Student: What is the target?

Tutor: A HAD domain-containing protein from Pseudonocardiaceae, possibly just one domain of it. The site spans a strand, nearby helices and loops, and the end of the chain. All structures and effects here are expectations from a prediction model, and real binding may differ.

Student: The target sequence is MNTLVFLDIDGVLNPWAAQVCPPGYTEHRWRARKAWLSSAHGPALLALAERVDVELVWASSWAGDANVLAGKAIGLPPLRAVTFAGPHADTGPEWKFAAVGRFAYGRPLVWFDDDFDLRPGARERFLRRRDQPTLLVPVDPAVGLTQEHLDAVAG

The starting nanobody, numbered sequentially along its chain, is EVQLVESGGGLVQAGGSLRLSCAASGSTGTIAIMRWYRQAPGKQRELVASINFLGKTEYVDSVKGRFTISRDNAENTLYLQMNSLKPEDTAVYYCWDLQVTPGLTEYWGQGTQVTVSS

Backbone model:
């Protein structure tokens, strides 16, 4: 029915490749994790969801920490998450594409991630299999998710 | 390298029709928005029609009901069906797209002339 918006954390919400914590971001430290996160992201993503009929979904390696740590820090309510369990979920020749494709079967999708070309040919194979509108939005891990990215989706 | 290639322009009588096409070479799965703009002599370039990856369309008021923007999902080709053409529609028509790889980059076509004679 509605469009799914898949969110990675590292490289998207957490611009780990920047030289220093960027303006507008705050360093967050937890026992198992450290990230630079912006409290502007939660409100911006929720505003996108109000403008467009979308559901926000985690597509990250943070698993349960996505909601209890990152989402809480940036002001998001709990979201559903793609599960990357099993021997090939995020390490096989299809990387995340197989799991995201199963989760999004029959639905349009937008996906923010910094690693779409990590596995040779996987992005092209995924796109050939998609029969619904699909927008892969590569995010620069030194910059992170911007309002321009969100506006392009809402356009 | 992304290139936008326009076709379908020409000379047409008032009341006639034309169909413009724009093929986006070098792109796959990364085009968020596609648009047609036009620029008449001595005027600023103006948006004519826009379509996003979900198929949502927008039009400038002066062309509503006469022009239809569409996208061929299989061929990643943009179209503008122009009906009931008026002399006021005379302009160079430009294809534009917004690509999300890498980052956000606008690409422009070279333009195609549409001339509507009375």
């Amino acid at each position: 029915m509605n469009t799914l918006v898949f969110l990675d954390i590292d490289g998207v919400l957490n611009p780990w490749a920047a030289q220093v914590c960027p303006p507008g971001y705050t360093e967050h430290r937890w026992r198992a994790r450290k990230a630079w996160l912006s409290s502007a992201h939660g409100p911006a993503l929720l505003a996108l969801a109000e403008r467009v009929d979308v559901e926000l979904v985690w597509a990250s390696s943070w698993a349960g920490d996505a909601n209890v740590l990152a989402g809480k820090a940036i002001g998001l309510p709990p979201l559903r998450a793609v599960t990357f369990a099993g021997p090939h979920a995020d390490t096989g020749p299809e990387w995340k594409f197989a799991a995201v494709g199963r989760f999004a079967y029959g639905r349009p999708l937008v996906w923010f991630d910094d690693d779409f070309d990590l596995r040779p040919g996987a992005r092209e194979r995924f796109l050939r299999r998609r029969d619904q509108p699909t927008l892969l939005v590569p995010v620069d891990p030194a910059v992170g998710l911007t309002q321009e990215h969100l506006d392009a989706v809402a356009g | 390298e992304v290139q936008l290639v326009e076709s379908g322009g020409g000379l047409v009588q008032a009341g006639g029709s034309l169909r413009l096409s724009c093929a986006a070479s070098g792109s796959t799965g990364t085009i968020a928005i596609m648009r047609w703009y036009r620029q008449a002599p001595g005027k600023q370039r103006e948006l004519v029609a826009s379509i996003n990856f979900l198929g949502k369309t927008e039009y400038v008021d002066s062309v509503k009901g006469r022009f239809t923007i569409s996208r061929d999902n299989a061929e990643n080709t943009l179209y503008l069906q122009m009906n009931s053409l008026k002399p006021e529609d005379t302009a160079v028509y430009y294809c534009w797209d917004l690509q999300v790889t890498p980052g956000l980059t606008e690409y422009w076509g070279q333009g195609t002339q549409v001339t509507v004679s009375s």

Which way does affinity move with Pro102Tyr in CDR3?

Tutor: Upward, by prediction. Proline has no steady contact, whereas tyrosine lies against target Pro138, Val139 and Asp140, and its backbone hydrogen-bonds to target His149. The broad ring probably reaches surface that proline cannot. This design becomes the template, our best so far.

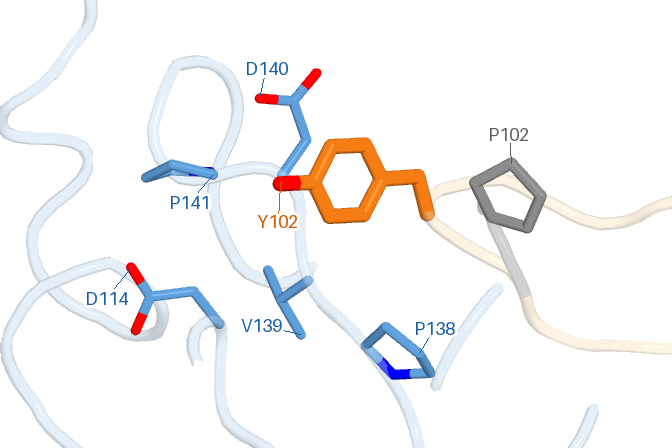
Pro102Tyr near target Pro138, Val139 and Asp140, with the old side chain gray, the new one orange and target residues blue. Throughout, dashed lines are the polar contacts of just the one model drawn; a bond that most other predictions lack is treated as absent in the text.

Student: Is Leu104Tyr, also in CDR3, stronger, weaker or unchanged?

Tutor: Much weaker, as modelled. Tyrosine keeps leucine's contacts with target Glu148 and Ala152 and adds hydrogen bonds to their backbone, but binder Tyr102 loses its bond to His149. The larger ring may displace the loop.

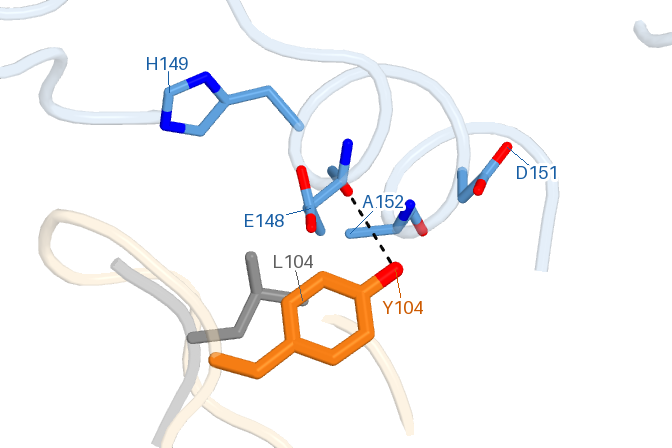
Leu104Tyr near target Glu148, His149 and Ala152.

Student: Would ordering Leu54Val in CDR2 give me a better binder?

Tutor: No, a far worse one is predicted. Leucine rests on target Pro108, while the shorter valine only grazes that area, suggesting that reach matters. Binder Gly29 also loses its backbone hydrogen bond with target Leu136.

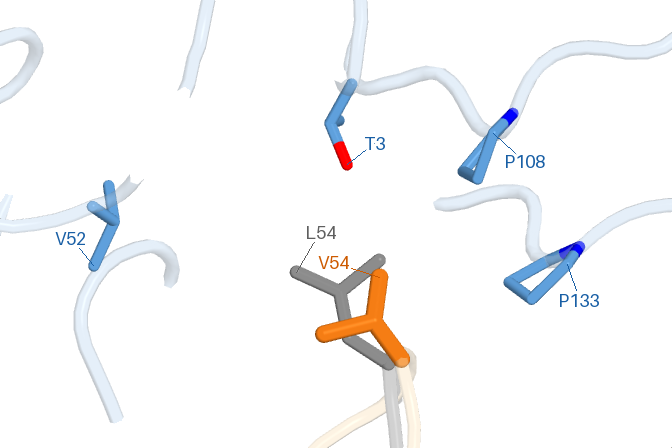
Leu54Val near target Thr3, Pro108 and Pro133.

Student: Where does affinity go with Gly29Glu, Leu54Val, Leu98Asn and Leu104Arg, across all three CDRs?

Tutor: Sharply downward, in the prediction. The model cannot place this binder reliably, so there are no new contacts to read. Leu54Val is already unfavorable alone, but the others' shares are unknown.

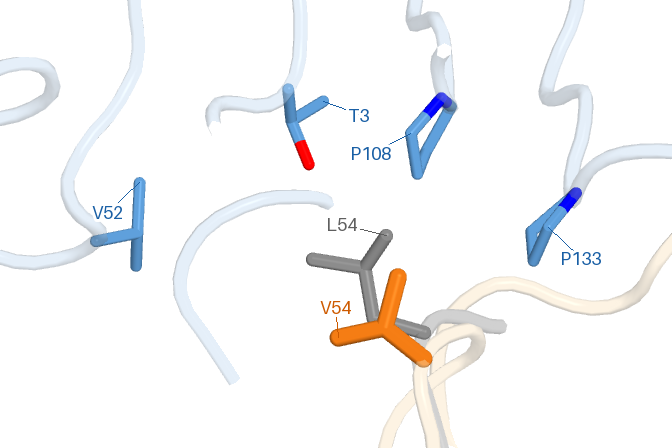
Leu54Val, one of this design's substitutions, near target Pro108 and Pro133.

Student: How would you classify Thr101Pro in CDR3?

Tutor: As a much weaker predicted binder. Both residues only brush target Pro138, but neighboring binder Tyr102 loses hold of Pro138 and Val139. Proline's rigid backbone may keep that ring from settling.

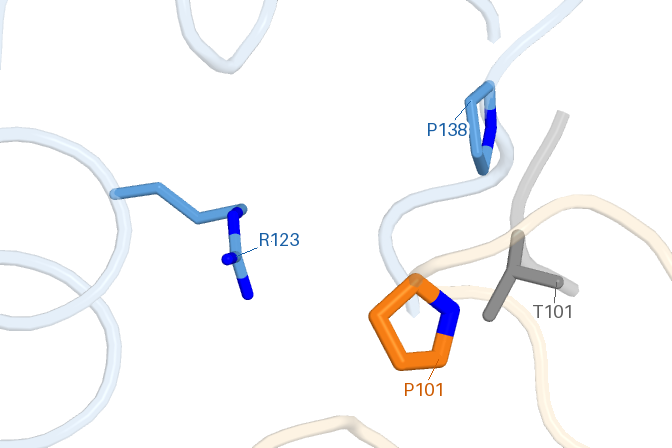
Thr101Pro near target Arg123 and Pro138, with the old binder laid onto the new pose.

Student: Would Asn52Gln in CDR2 be an improvement?

Tutor: No, it is expected to bind far worse. Asparagine touches target Gly155; the longer glutamine hydrogen-bonds to the backbone of Ala154 and Gly155. However, binder Leu54 leaves target Pro108, and binder Thr30 and Tyr102 leave target Pro138. The extra length may pull the binder out of position.

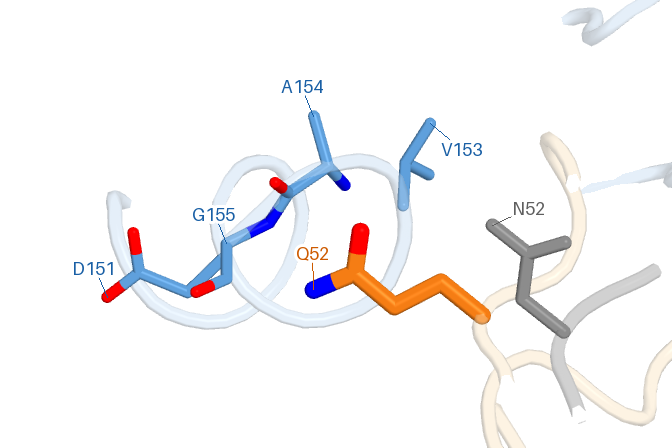
Asn52Gln near target Ala154 and Gly155.

Student: Which direction for Gly29Asn and Ile31Thr in CDR1, with Val100Asn and Tyr102Asp in CDR3?

Tutor: Predicted affinity drops steeply, and no dependable binding arrangement emerges. In the template, binder Val100 and Tyr102 cover target Val137 and Pro138. Polar replacements may suit that nonpolar surface poorly, though no substitution is isolated.

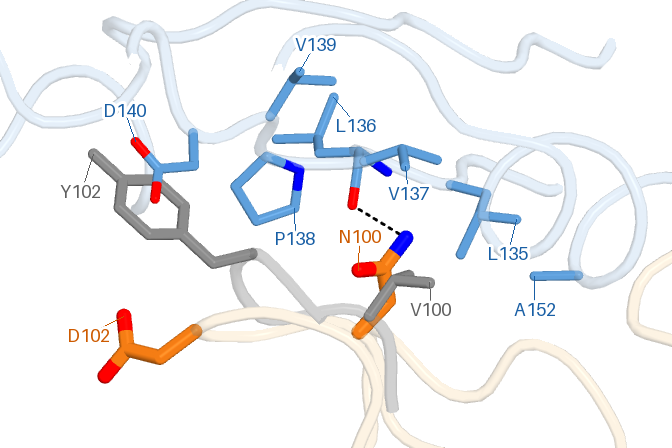
Val100Asn and Tyr102Asp near target Val137, Pro138, Val139 and Asp140.

Student: Stronger, weaker or unchanged with Gly29Gln, Asn52Tyr, Leu98Ile and Tyr102Lys?

Tutor: Much weaker, by prediction. Gln29 trades the backbone bond with target Leu136 for contact with Leu127. Tyr52 spreads over target Val153 through Gly155, Ile98 makes no steady contact, and Lys102 merely skims target Pro138. Losing the ring at 102 may matter, but the blame cannot be divided.

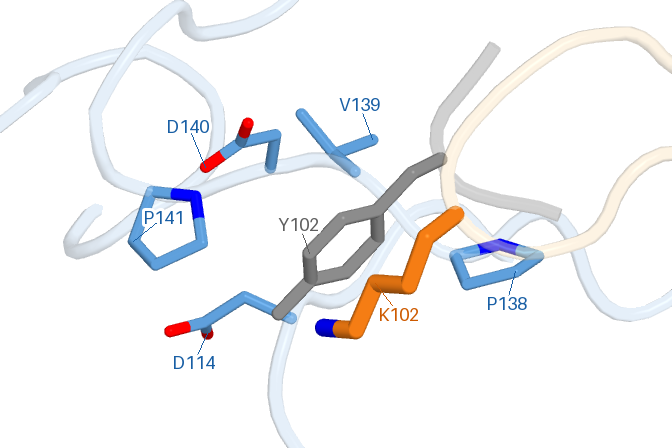
Tyr102Lys near target Pro138, Val139 and Asp140.

Student: Would Gly29Thr alone get me a better binder?

Tutor: No, a roughly equivalent one is predicted. The bond to target Leu136 goes and the binder shifts, but binder Ile33 and Leu98 meet target Ala152, and Thr101's backbone bonds to target Arg123. These may compensate. The template keeps glycine.

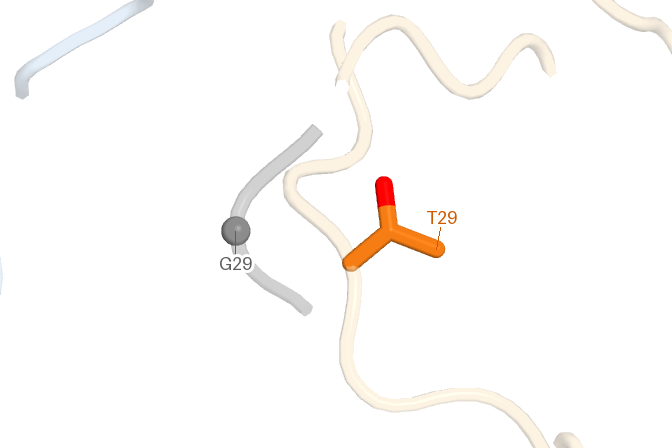
Gly29Thr, with the old binder laid onto the new pose and no target residue close enough to draw.

Student: How does affinity respond to Ile33Leu in CDR1?

Tutor: It is predicted to fall. Both side chains touch target Gly155, but the binder repositions, losing contacts with target Leu136 and Pro138 while gaining others. Branching may matter, though the contacts give no clear explanation.

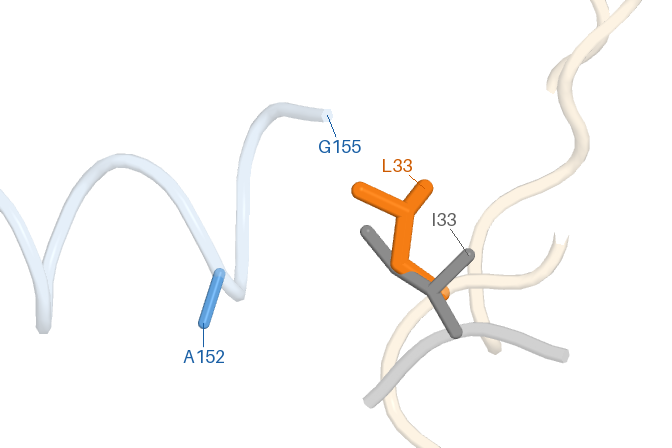
Ile33Leu near target Ala152 and Gly155.

Student: Which bin takes Thr28Leu, Gly29Ile and Thr30Glu in CDR1, plus Leu54Arg?

Tutor: Much weaker, as computed. Leu28 loses threonine's hydrogen bonds to target Arg123, and Ile29 loses the bond to target Leu136. Glu30 touches Leu136 instead of Pro138, while Arg54 exchanges target Pro108 for Val153's backbone. Any of these could contribute.

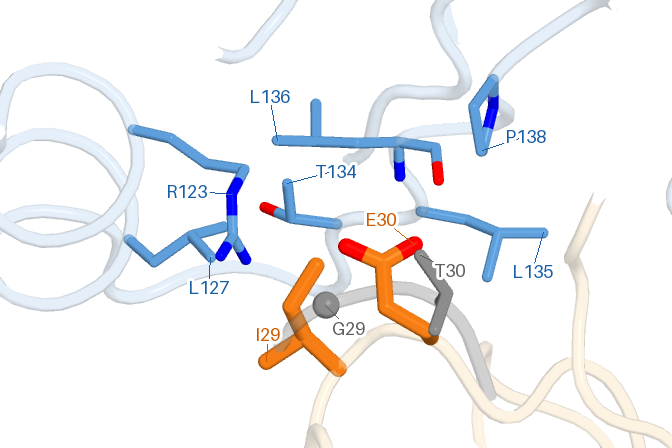
Thr30Glu and Gly29Ile near target Arg123, Leu136 and Pro138.

Student: Is Phe53Ile in CDR2 worth ordering?

Tutor: No, the prediction is far worse. Phenylalanine spans target Val110, Pro133 and Leu135; isoleucine retains only Leu135, and the binder shifts. This hydrophobic patch seems to need the ring's breadth.

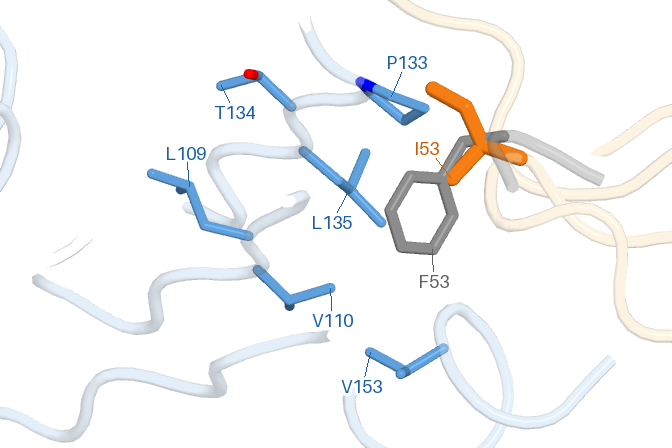
Phe53Ile near target Val110, Pro133 and Leu135.

Student: Which way does Ile31Thr move affinity on its own?

Tutor: Upward, in the model. Either residue only grazes target Leu135. The binder resettles, bringing its Ile33 and Leu98 onto target Ala152 and giving up Gly29's backbone bond. The contacts don't really explain the gain, but this becomes the template.

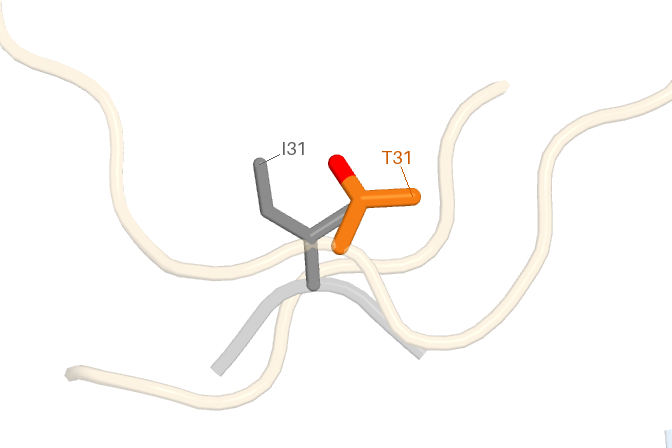
Ile31Thr, with no target residue close enough to draw.

Student: How do you sort Thr28Gln in CDR1 with Gln99Glu, Val100Met and Thr101Gly in CDR3?

Tutor: A stronger predicted binder. Position 28, disengaged in this template, now lies against target Arg123 and bonds to it through the backbone. Valine at 100 touches target Leu135, whereas the longer, flexible methionine also reaches Val137, His149 and Ala152. Gly101 replaces a faint contact with a backbone bond to His149, and position 99 still makes no steady contact. The binder shifts, restoring Gly29's bond. No substitution can claim sole credit, and all enter the template.

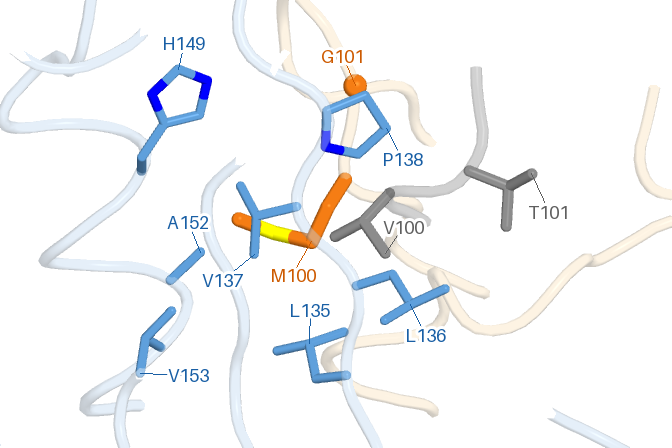
Val100Met and Thr101Gly near target Leu135, Val137, His149 and Ala152.

Student: Would Leu104Tyr give a better binder on this template?

Tutor: No, a worse one is predicted. Leucine contacts target Glu148 and Ala152, but tyrosine keeps only Glu148. On both templates, the ring seems to suit this helix less well.

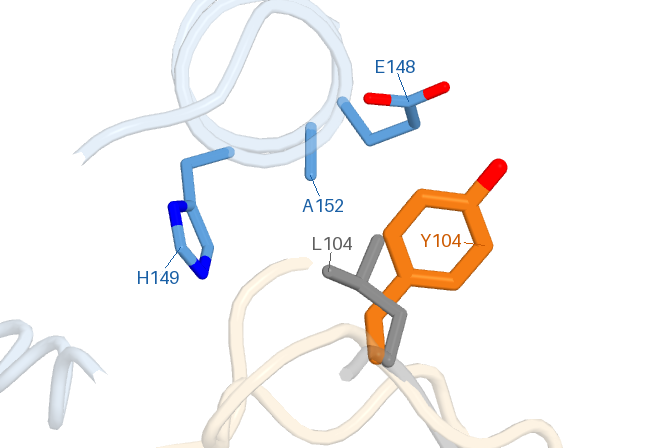
Leu104Tyr near target Glu148 and Ala152.

Student: And which direction with Leu104Trp?

Tutor: Downward, by prediction. Tryptophan touches target Glu148 and Ala152 just as leucine does, so the contacts don't explain it. Together with tyrosine, it suggests that aromatic bulk fits poorly here.

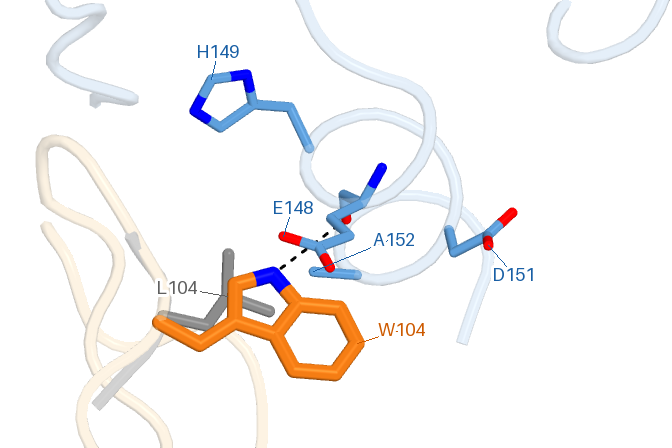
Leu104Trp near target Glu148, His149 and Ala152.

Student: Which design is best overall?

Tutor: The one carrying Thr28Gln, Ile31Thr, Gln99Glu, Val100Met, Thr101Gly and Pro102Tyr. It is predicted to bind far better than the start, with a confidently modelled interface.

Its sequence is EVQLVESGGGLVQAGGSLRLSCAASGSQGTTAIMRWYRQAPGKQRELVASINFLGKTEYVDSVKGRFTISRDNAENTLYLQMNSLKPEDTAVYYCWDLEMGYGLTEYWGQGTQVTVSS

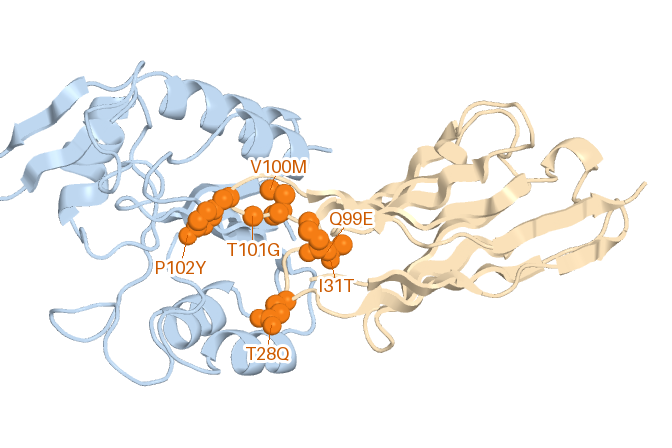
The final complex, with the target pale blue, the binder pale orange and side chains differing from the start as orange spheres.

Student: So what does this target want from a binder?

Tutor: The predictions favor broad, mostly nonpolar coverage around the target's Leu135 strand. They favor aromatic rings at binder Phe53, over target Val110, Pro133 and Leu135, and at Tyr102, over target Pro138 through Asp140. They prefer leucine at binder 54 to reach target Pro108, leucine at 104 against the target helix, isoleucine at 33, asparagine at 52 and threonine at 31. Binder Met100, bridging strand and helix, is favored as part of a set with Gln28, Glu99 and Gly101.

They disfavor smaller side chains at binder 53 and 54, large rings at 104 and proline at 101. Extra hydrogen bonds, as with Asn52Gln, need not help when established contacts are lost.